Point mutations in a minibinder against a DUF86 domain-containing protein from Desulfobacterales

Target sequence: MVDRQVIEAHLQNMEEALANLGRYRNLSLEEFRDDLSLVWIVEKGLEILIQNLLDIGAHILASEIKTDWDDYGEIILKLGHHGIIPMDFSERIQGMAGLRNILIHEYLRVDVPRLYDYLENRLGDFTEYMSFVQEYLGKKT

Starting binder: VNEAYVEEGVERFKAFLEARGFPPISDEKIRELMRAALRSKDADEARREARRVGPGLSKDEIAYLVYLRNTFLSR

In silico complex, binder last:
């Protein structure tokens, strides 16, 4: 049985991170690239977003589906396979697990244009994920 | 429709628009959007109603509106 309070806490963390990241939008790529402190802020904000997304997925898979996973990439695809999120959406966002793995390794550098693309164009993917999670949970009554 | 959910939806949608840099939308229009979403039988109808009531809403704005609906209805 999924713990809705746990999921709501993760969703609130995601919503707060999305709002904070929004403050740094509407820069040129050059302005973003040339401000290493800003790059670090965006890296951390995306790490928080992706980690909460994955934690929700892992919780649902463990408590509702009763299945395991070997790595974070499996979480997203299994959510699609089990109909918790649409399969085509899961395939579209599955790269988030790889990005998160890069973000947590302090000596690896994330491609700055990729961070910029997430900041400027991809924050809506997190909003869609949140919507699908709540839709799934609403159906379980 | 639950009017407390409509009013909470107005507050949160306005905060979302500001945080994401979208143009402001009047409270009355947001109420119309929220009522249509909350009355919808499922999320797909809610998306269609959002496009009808708010032509010109971006995909991100519609996703957040539906997220609010799904959140409120899961309570």
């Amino acid at each position: 049985m999924v713990d809705r309070q746990v999921i709501e806490a993760h969703l609130q963390n995601m919503e707060e991170a999305l709002a904070n990241l929004g403050r740094y939008r509407n820069l040129s790529l050059e302005e973003f690239r040339d401000d290493l402190s800003l790059v670090w802020i965006v890296e951390k904000g995306l790490e928080i977003l992706i980690q909460n997304l994955l934690d929700i997925g892992a919780h649902i898979l463990a408590s509702e589906i009763k299945t395991d996973w070997d790595d974070y990439g499996e979480i997203i695809l299994k959510l699609g396979h089990h109909g918790i999120i649409p399969m085509d959406f899961s395939e579209r966002i599955q790269g988030m697990a790889g990005l998160r793995n890069i973000l947590i390794h302090e000596y690896l550098r994330v491609d700055v244009p990729r961070l910029y693309d997430y900041l400027e164009n991809r924050l809506g993917d997190f909003t869609e994920y949140m919507s699908f999670v709540q839709e799934y949970l609403g159906k379980k009554t | 429709v639950n009017e407390a959910y409509v009013e909470e939806g107005v507050e949160r949608f306005k905060a979302f628009l500001e945080a994401r840099g979208f143009p402001p939308i009047s409270d009355e229009k947001i109420r119309e959007l929220m009522r249509a979403a909350l009355r919808s039988k499922d999320a797909d109808e809610a998306r269609r109603e959002a496009r009808r009531v708010g032509p010109g809403l971006s995909k991100d704005e519609i996703a957040y509106l539906v997220y609010l609906r799904n959140t409120f209805l899961s309570r």

All structures and effects on binding described here were computed from models of the complex, not measured.

1. Y67W was predicted to reduce affinity sharply compared with the starting design. Y67, on the binder's fourth helix, had rested against target M130, S131 and Q134. With tryptophan, the binder could not be placed reliably on the target, perhaps because the larger double ring did not fit that site.

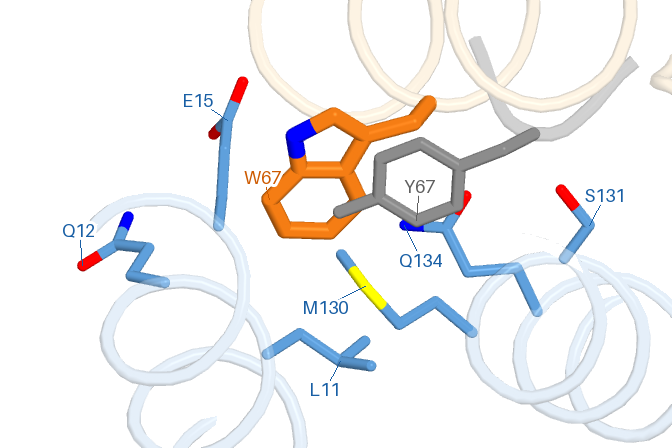
Y67W near target M130, S131 and Q134, with the old side chain in gray, the new one in orange and target residues in blue. These views use one predicted model apiece and draw its polar contacts as dashes; the description keeps to bonds found in a majority of the models.

2. Relative to the starting design, R12Y made the modelled interaction much weaker. R12, on the binder's first helix, had formed a salt bridge with target E15. Tyrosine has no positive charge to offer that carboxylate, which may explain why no dependable binding arrangement emerged.

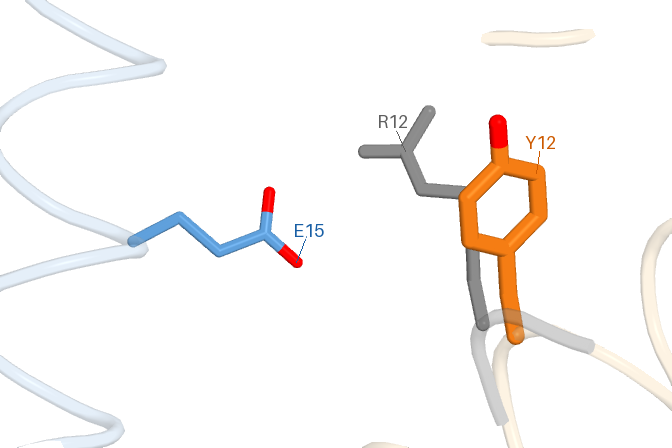
R12Y beside target E15.

3. Introducing R12I lowered the binder's predicted affinity. The salt bridge to target E15 disappeared, and isoleucine found no lasting partner in its place. A short hydrocarbon side chain seemed poorly suited to facing an acidic residue.

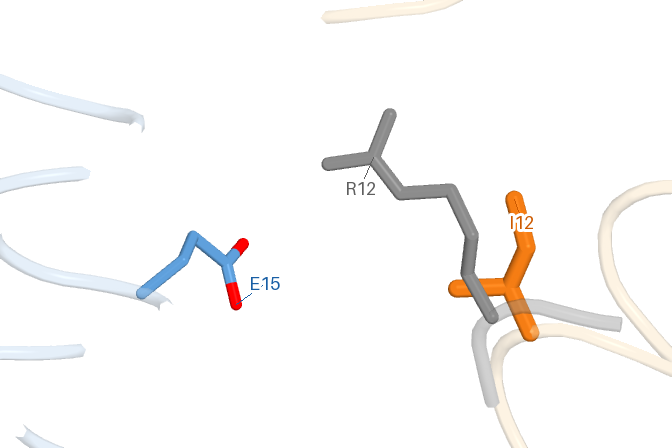
R12I with target E15.

4. The computed effect of Y67L on binding was negative. Leucine still lay against target M130 and S131 and picked up T127, but it lost Q134. The salt bridge from binder R47 to target E135 also went. Hydrophobicity alone apparently could not replace the reach and flat face of tyrosine.

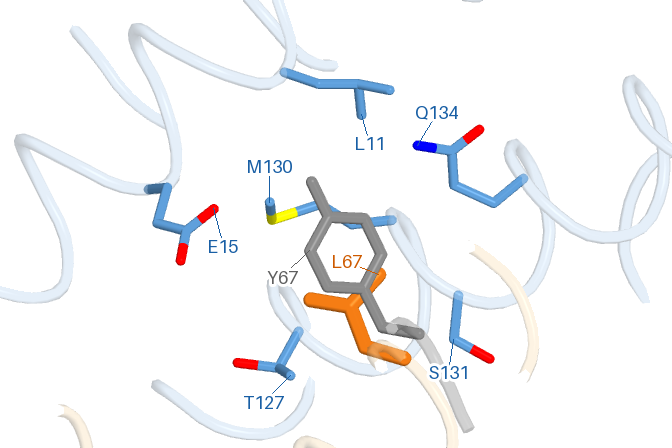
Y67L among target T127, M130, S131 and Q134.

5. N70T was predicted to reduce affinity. N70, on the binder's fourth helix, had hydrogen bonded to both the side chain and backbone of target S131 while touching Q134 and E135. The shorter, branched threonine kept only Q134, and binder D44 now sat near the like-charged target E135. Either change could have contributed.

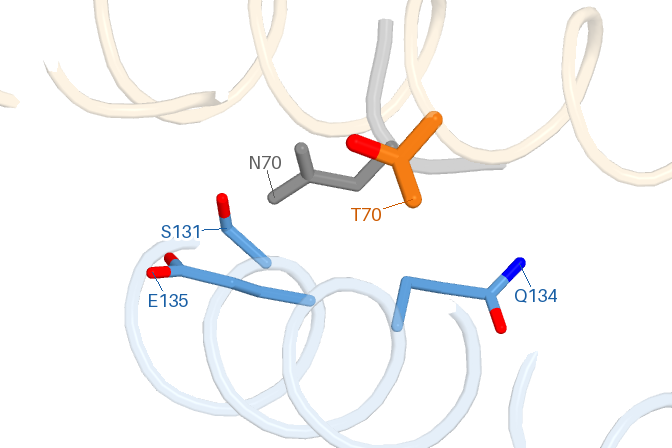
Position 70 in N70T, with target S131, Q134 and E135.

6. N70H made the predicted interaction far weaker. The model gave no trustworthy complex, so there were no new contacts to inspect. Histidine can form hydrogen bonds, but its ring may have been too bulky for the space asparagine occupied beside target S131, Q134 and E135.

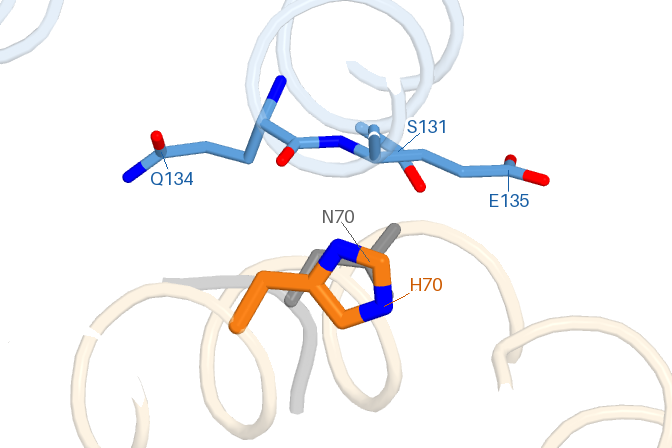
N70H next to target S131, Q134 and E135.

7. Introducing D60N lowered the computed affinity. D60, on the binder's fourth helix, had only grazed target G124 and T127, whereas asparagine made a hydrogen bond to T127. The contacts therefore did not explain the decline, although removing the negative charge may have mattered.

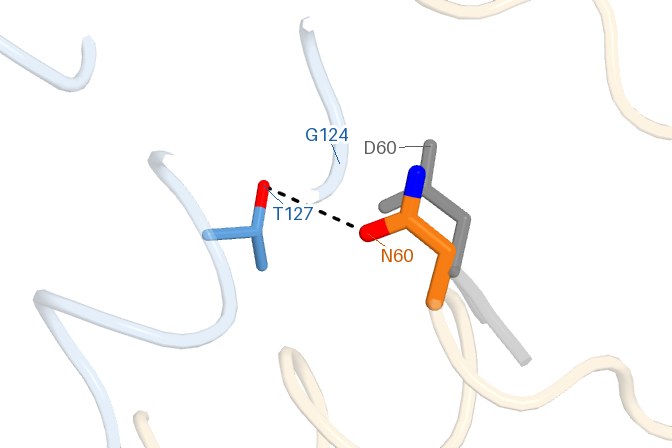
D60N alongside target G124 and T127.

8. The predicted effect of V66K was strongly negative. V66, also on the binder's fourth helix, had just brushed target S131, and the lysine mutant had no reliable docked position. So light a contact hardly accounted for this, but a long, charged side chain might have disturbed the packing around the helix.

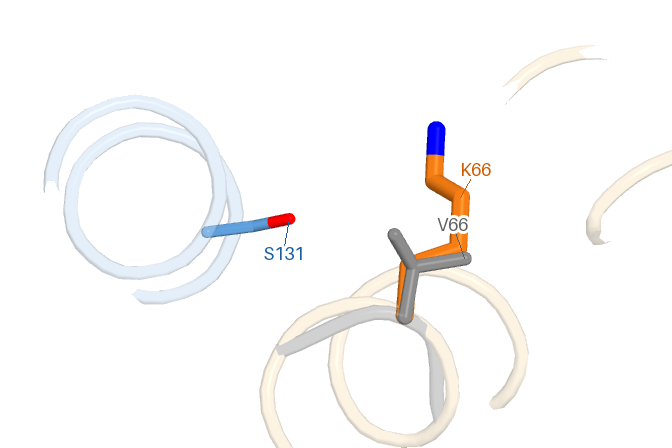
V66K near target S131.

9. V1M was predicted to enhance affinity compared with the starting design. Neither valine nor methionine at the binder's N-terminus made a persistent contact with the target, so the interface offered no explanation. The mutation was kept, and this mutant became the working design.

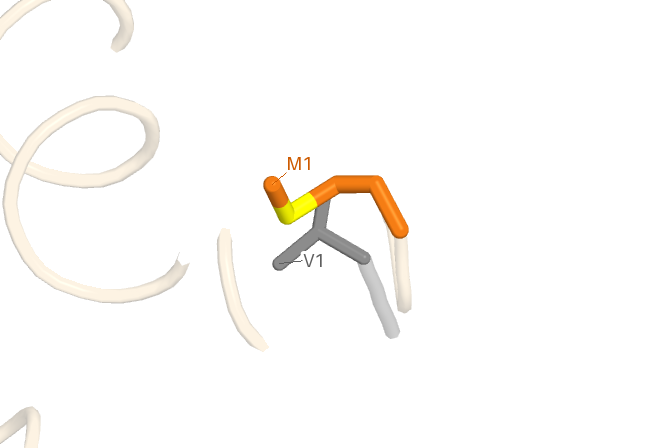
V1M, with no target residue close enough to be drawn.

10. Relative to the working design, R69Y made the modelled interaction much weaker. R69 sat on the binder's fourth helix without consistently touching the target, yet tyrosine there left the placement of the binder uncertain. Any cause was probably indirect, such as a change in the binder's own packing or charge.

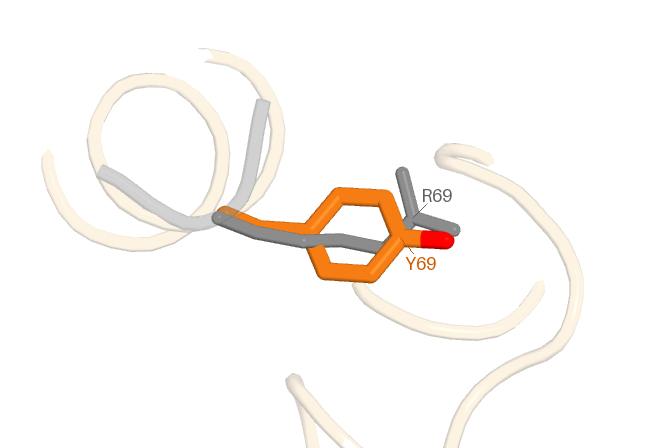
R69Y, with no target residue near enough to show.

11. Introducing R12Y again, now alongside V1M, greatly lowered predicted affinity. As before, replacing the arginine that paired with target E15 left no credible model of the complex. The repeat supported the inference that a neutral ring could not stand in for this salt bridge.

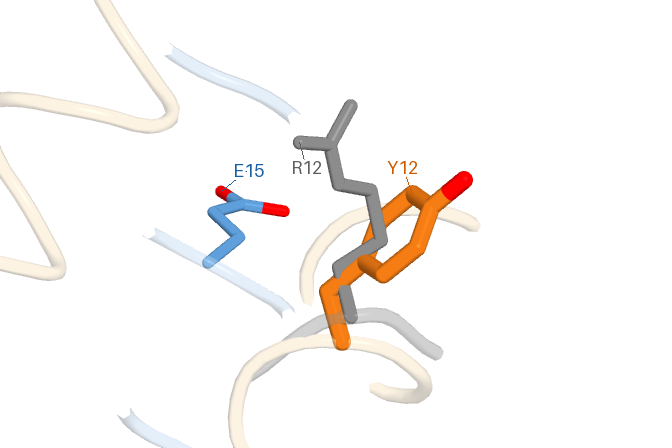
R12Y in the V1M background, with target E15.

12. The computed effect of A19F was negative. Binder A19, on the first helix, had nestled against the target's own A19. Phenylalanine kept that contact and reached target R23, but neighboring binder R20 lost its contact with target L18 and its hydrogen bond to T127, while gaining contact with L123. The ring may have nudged this helix out of a closer fit.

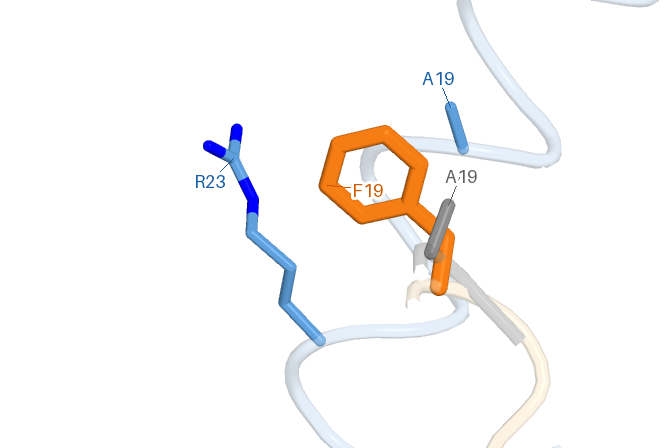
Binder A19F facing target A19 and R23.

13. I25M was predicted to enhance affinity over the working design. This position lay in a binder loop, and neither side chain engaged the target in any sustained way, leaving the gain unexplained by contacts. I25M was carried forward with V1M.

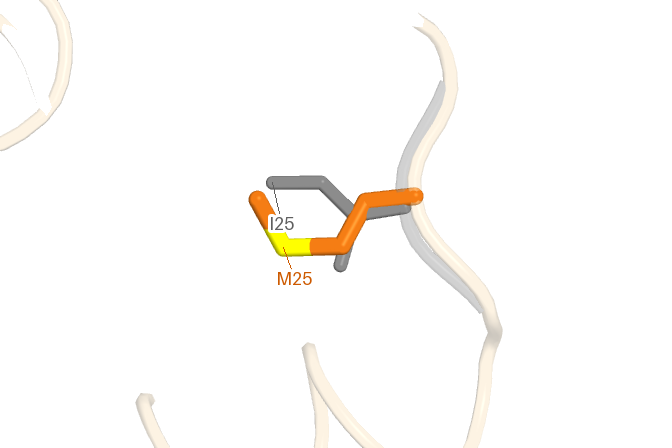
I25M, with no target residue within drawing range.

14. Relative to the V1M/I25M working design, D60E made the predicted interaction much stronger. In this background, aspartate already touched target G124 and hydrogen bonded to T127. Glutamate kept both interactions and also settled against T127. Elsewhere, binder K59 gained contact with target E128, Y67 reached L11, and A63 traded its T127 contact for a backbone hydrogen bond to S131. Binder R20 gave up L18 and its hydrogen bond to T127. The extra methylene plausibly let the fourth helix seat better while retaining the carboxylate. D60E joined the working design.

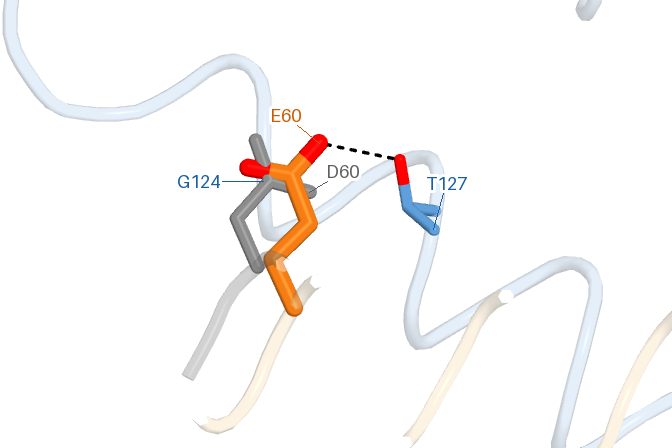
D60E against target G124 and T127.

15. Introducing E60L lowered the modelled affinity substantially. Leucine still touched target G124 and T127 but could not hydrogen bond to T127. Binder R20 regained its bond to that threonine, while binder K59 and A63 lost target E128 and the two A19 residues parted. Together with D60N and D60E, this suggested a preference for an acidic side chain with enough reach.

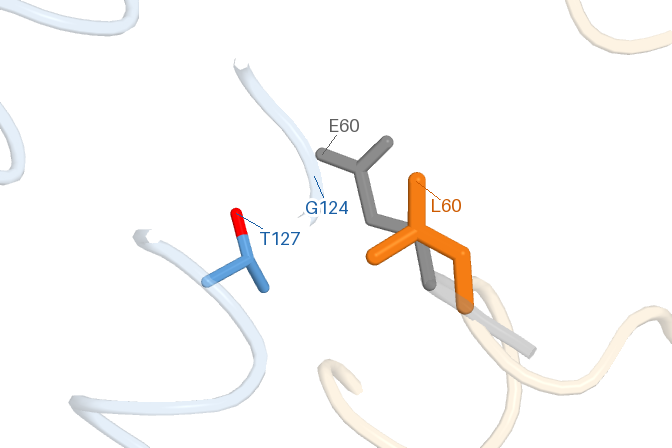
E60L beside target G124 and T127.

16. The predicted effect of R12K was strongly negative. Lysine preserved the charge but held no stable contact with target E15. Binder E60 exchanged its hydrogen bond to target T127 for a salt bridge with R25, and binder K59 lost E128. Binder R20 shifted from target L123 to L18 and a hydrogen bond with T127. Arginine's longer reach and broad guanidinium group thus seemed to matter as well as its charge.

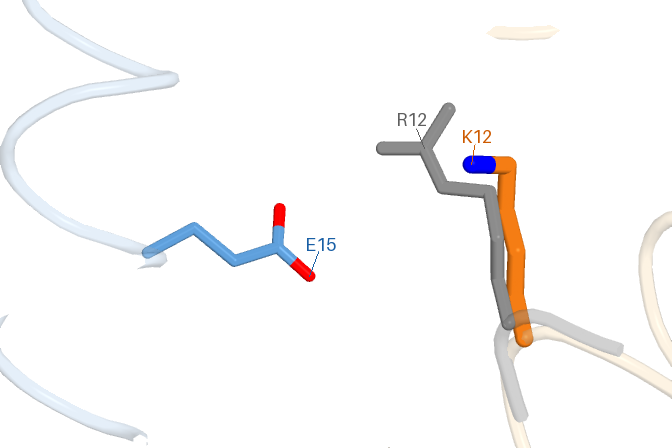
R12K opposite target E15.

17. Y67H was predicted to reduce affinity severely. In the working design, tyrosine spanned target L11, M130, S131 and Q134, and with histidine the model found no convincing way to dock the binder. The smaller, more polar ring probably covered this partly hydrophobic patch poorly.

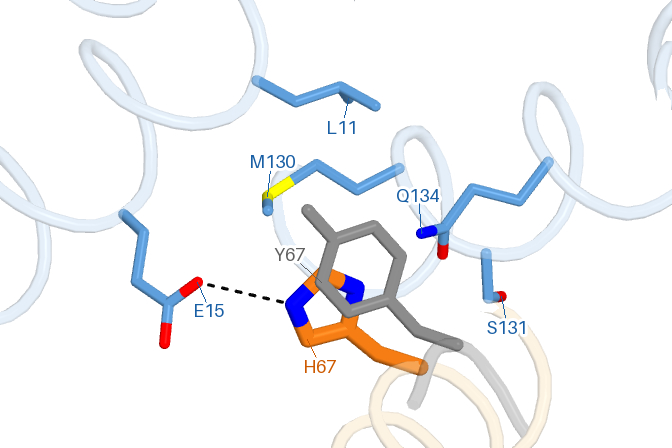
Y67H among target L11, M130, S131 and Q134.

18. Relative to the working design, N70D made the computed interaction weaker. By this stage asparagine contacted only target Q134, and aspartate did the same, so the contacts did not account for the difference. An added negative charge near target E135 was one possible cause.

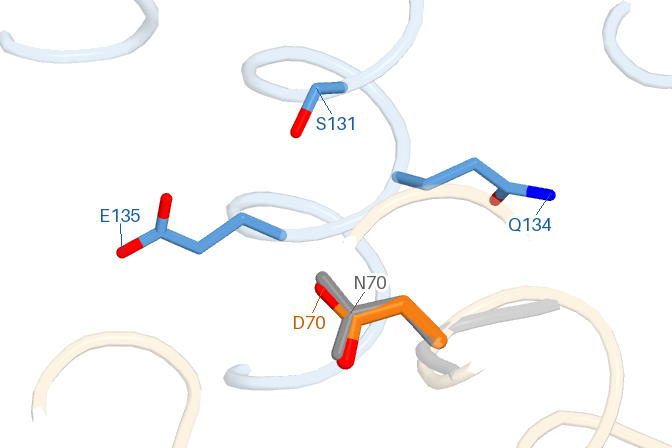
N70D with target S131, Q134 and E135.

The best design overall was V1M/I25M/D60E, which was predicted to bind far better than the starting binder and had a confidently modelled interface.

Final binder: MNEAYVEEGVERFKAFLEARGFPPMSDEKIRELMRAALRSKDADEARREARRVGPGLSKEEIAYLVYLRNTFLSR

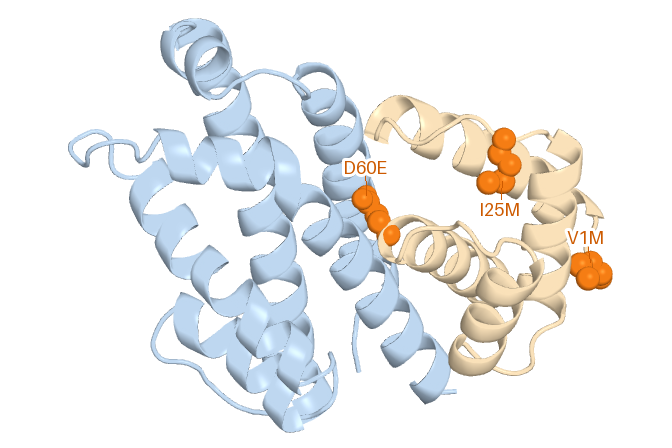
The whole final complex, with the target in pale blue, the binder in pale orange and the side chains that differ from the start as orange spheres.

For this target, the predictions favored three binder side chains in particular: arginine at 12 to pair with target E15, glutamate at 60 to meet G124 and hydrogen bond to T127, and tyrosine at 67 to cover L11, M130, S131 and Q134. They also preferred a small alanine at 19 and a neutral asparagine at 70. Methionines at 1 and 25 helped for reasons the contacts did not reveal.

Several binder positions supported the modelled interface but were never varied. Y64 hydrogen bonded to target E15, T71 hydrogen bonded to Q134, and R47 paired with E135, while F16, R20 and A63 lay against T127, L123 and E128, respectively. Binder D44 and K59 remained near like charges on target E135 and R92, and relieving these went untested.

The predictions argued against neutral residues at 12 or 60, against lysine as a substitute for R12, and against tryptophan, leucine or histidine at 67. They also disfavored a ring at 19, threonine, histidine or aspartate at 70, and both V66K and R69Y, even though those last two positions had little or no contact with the target.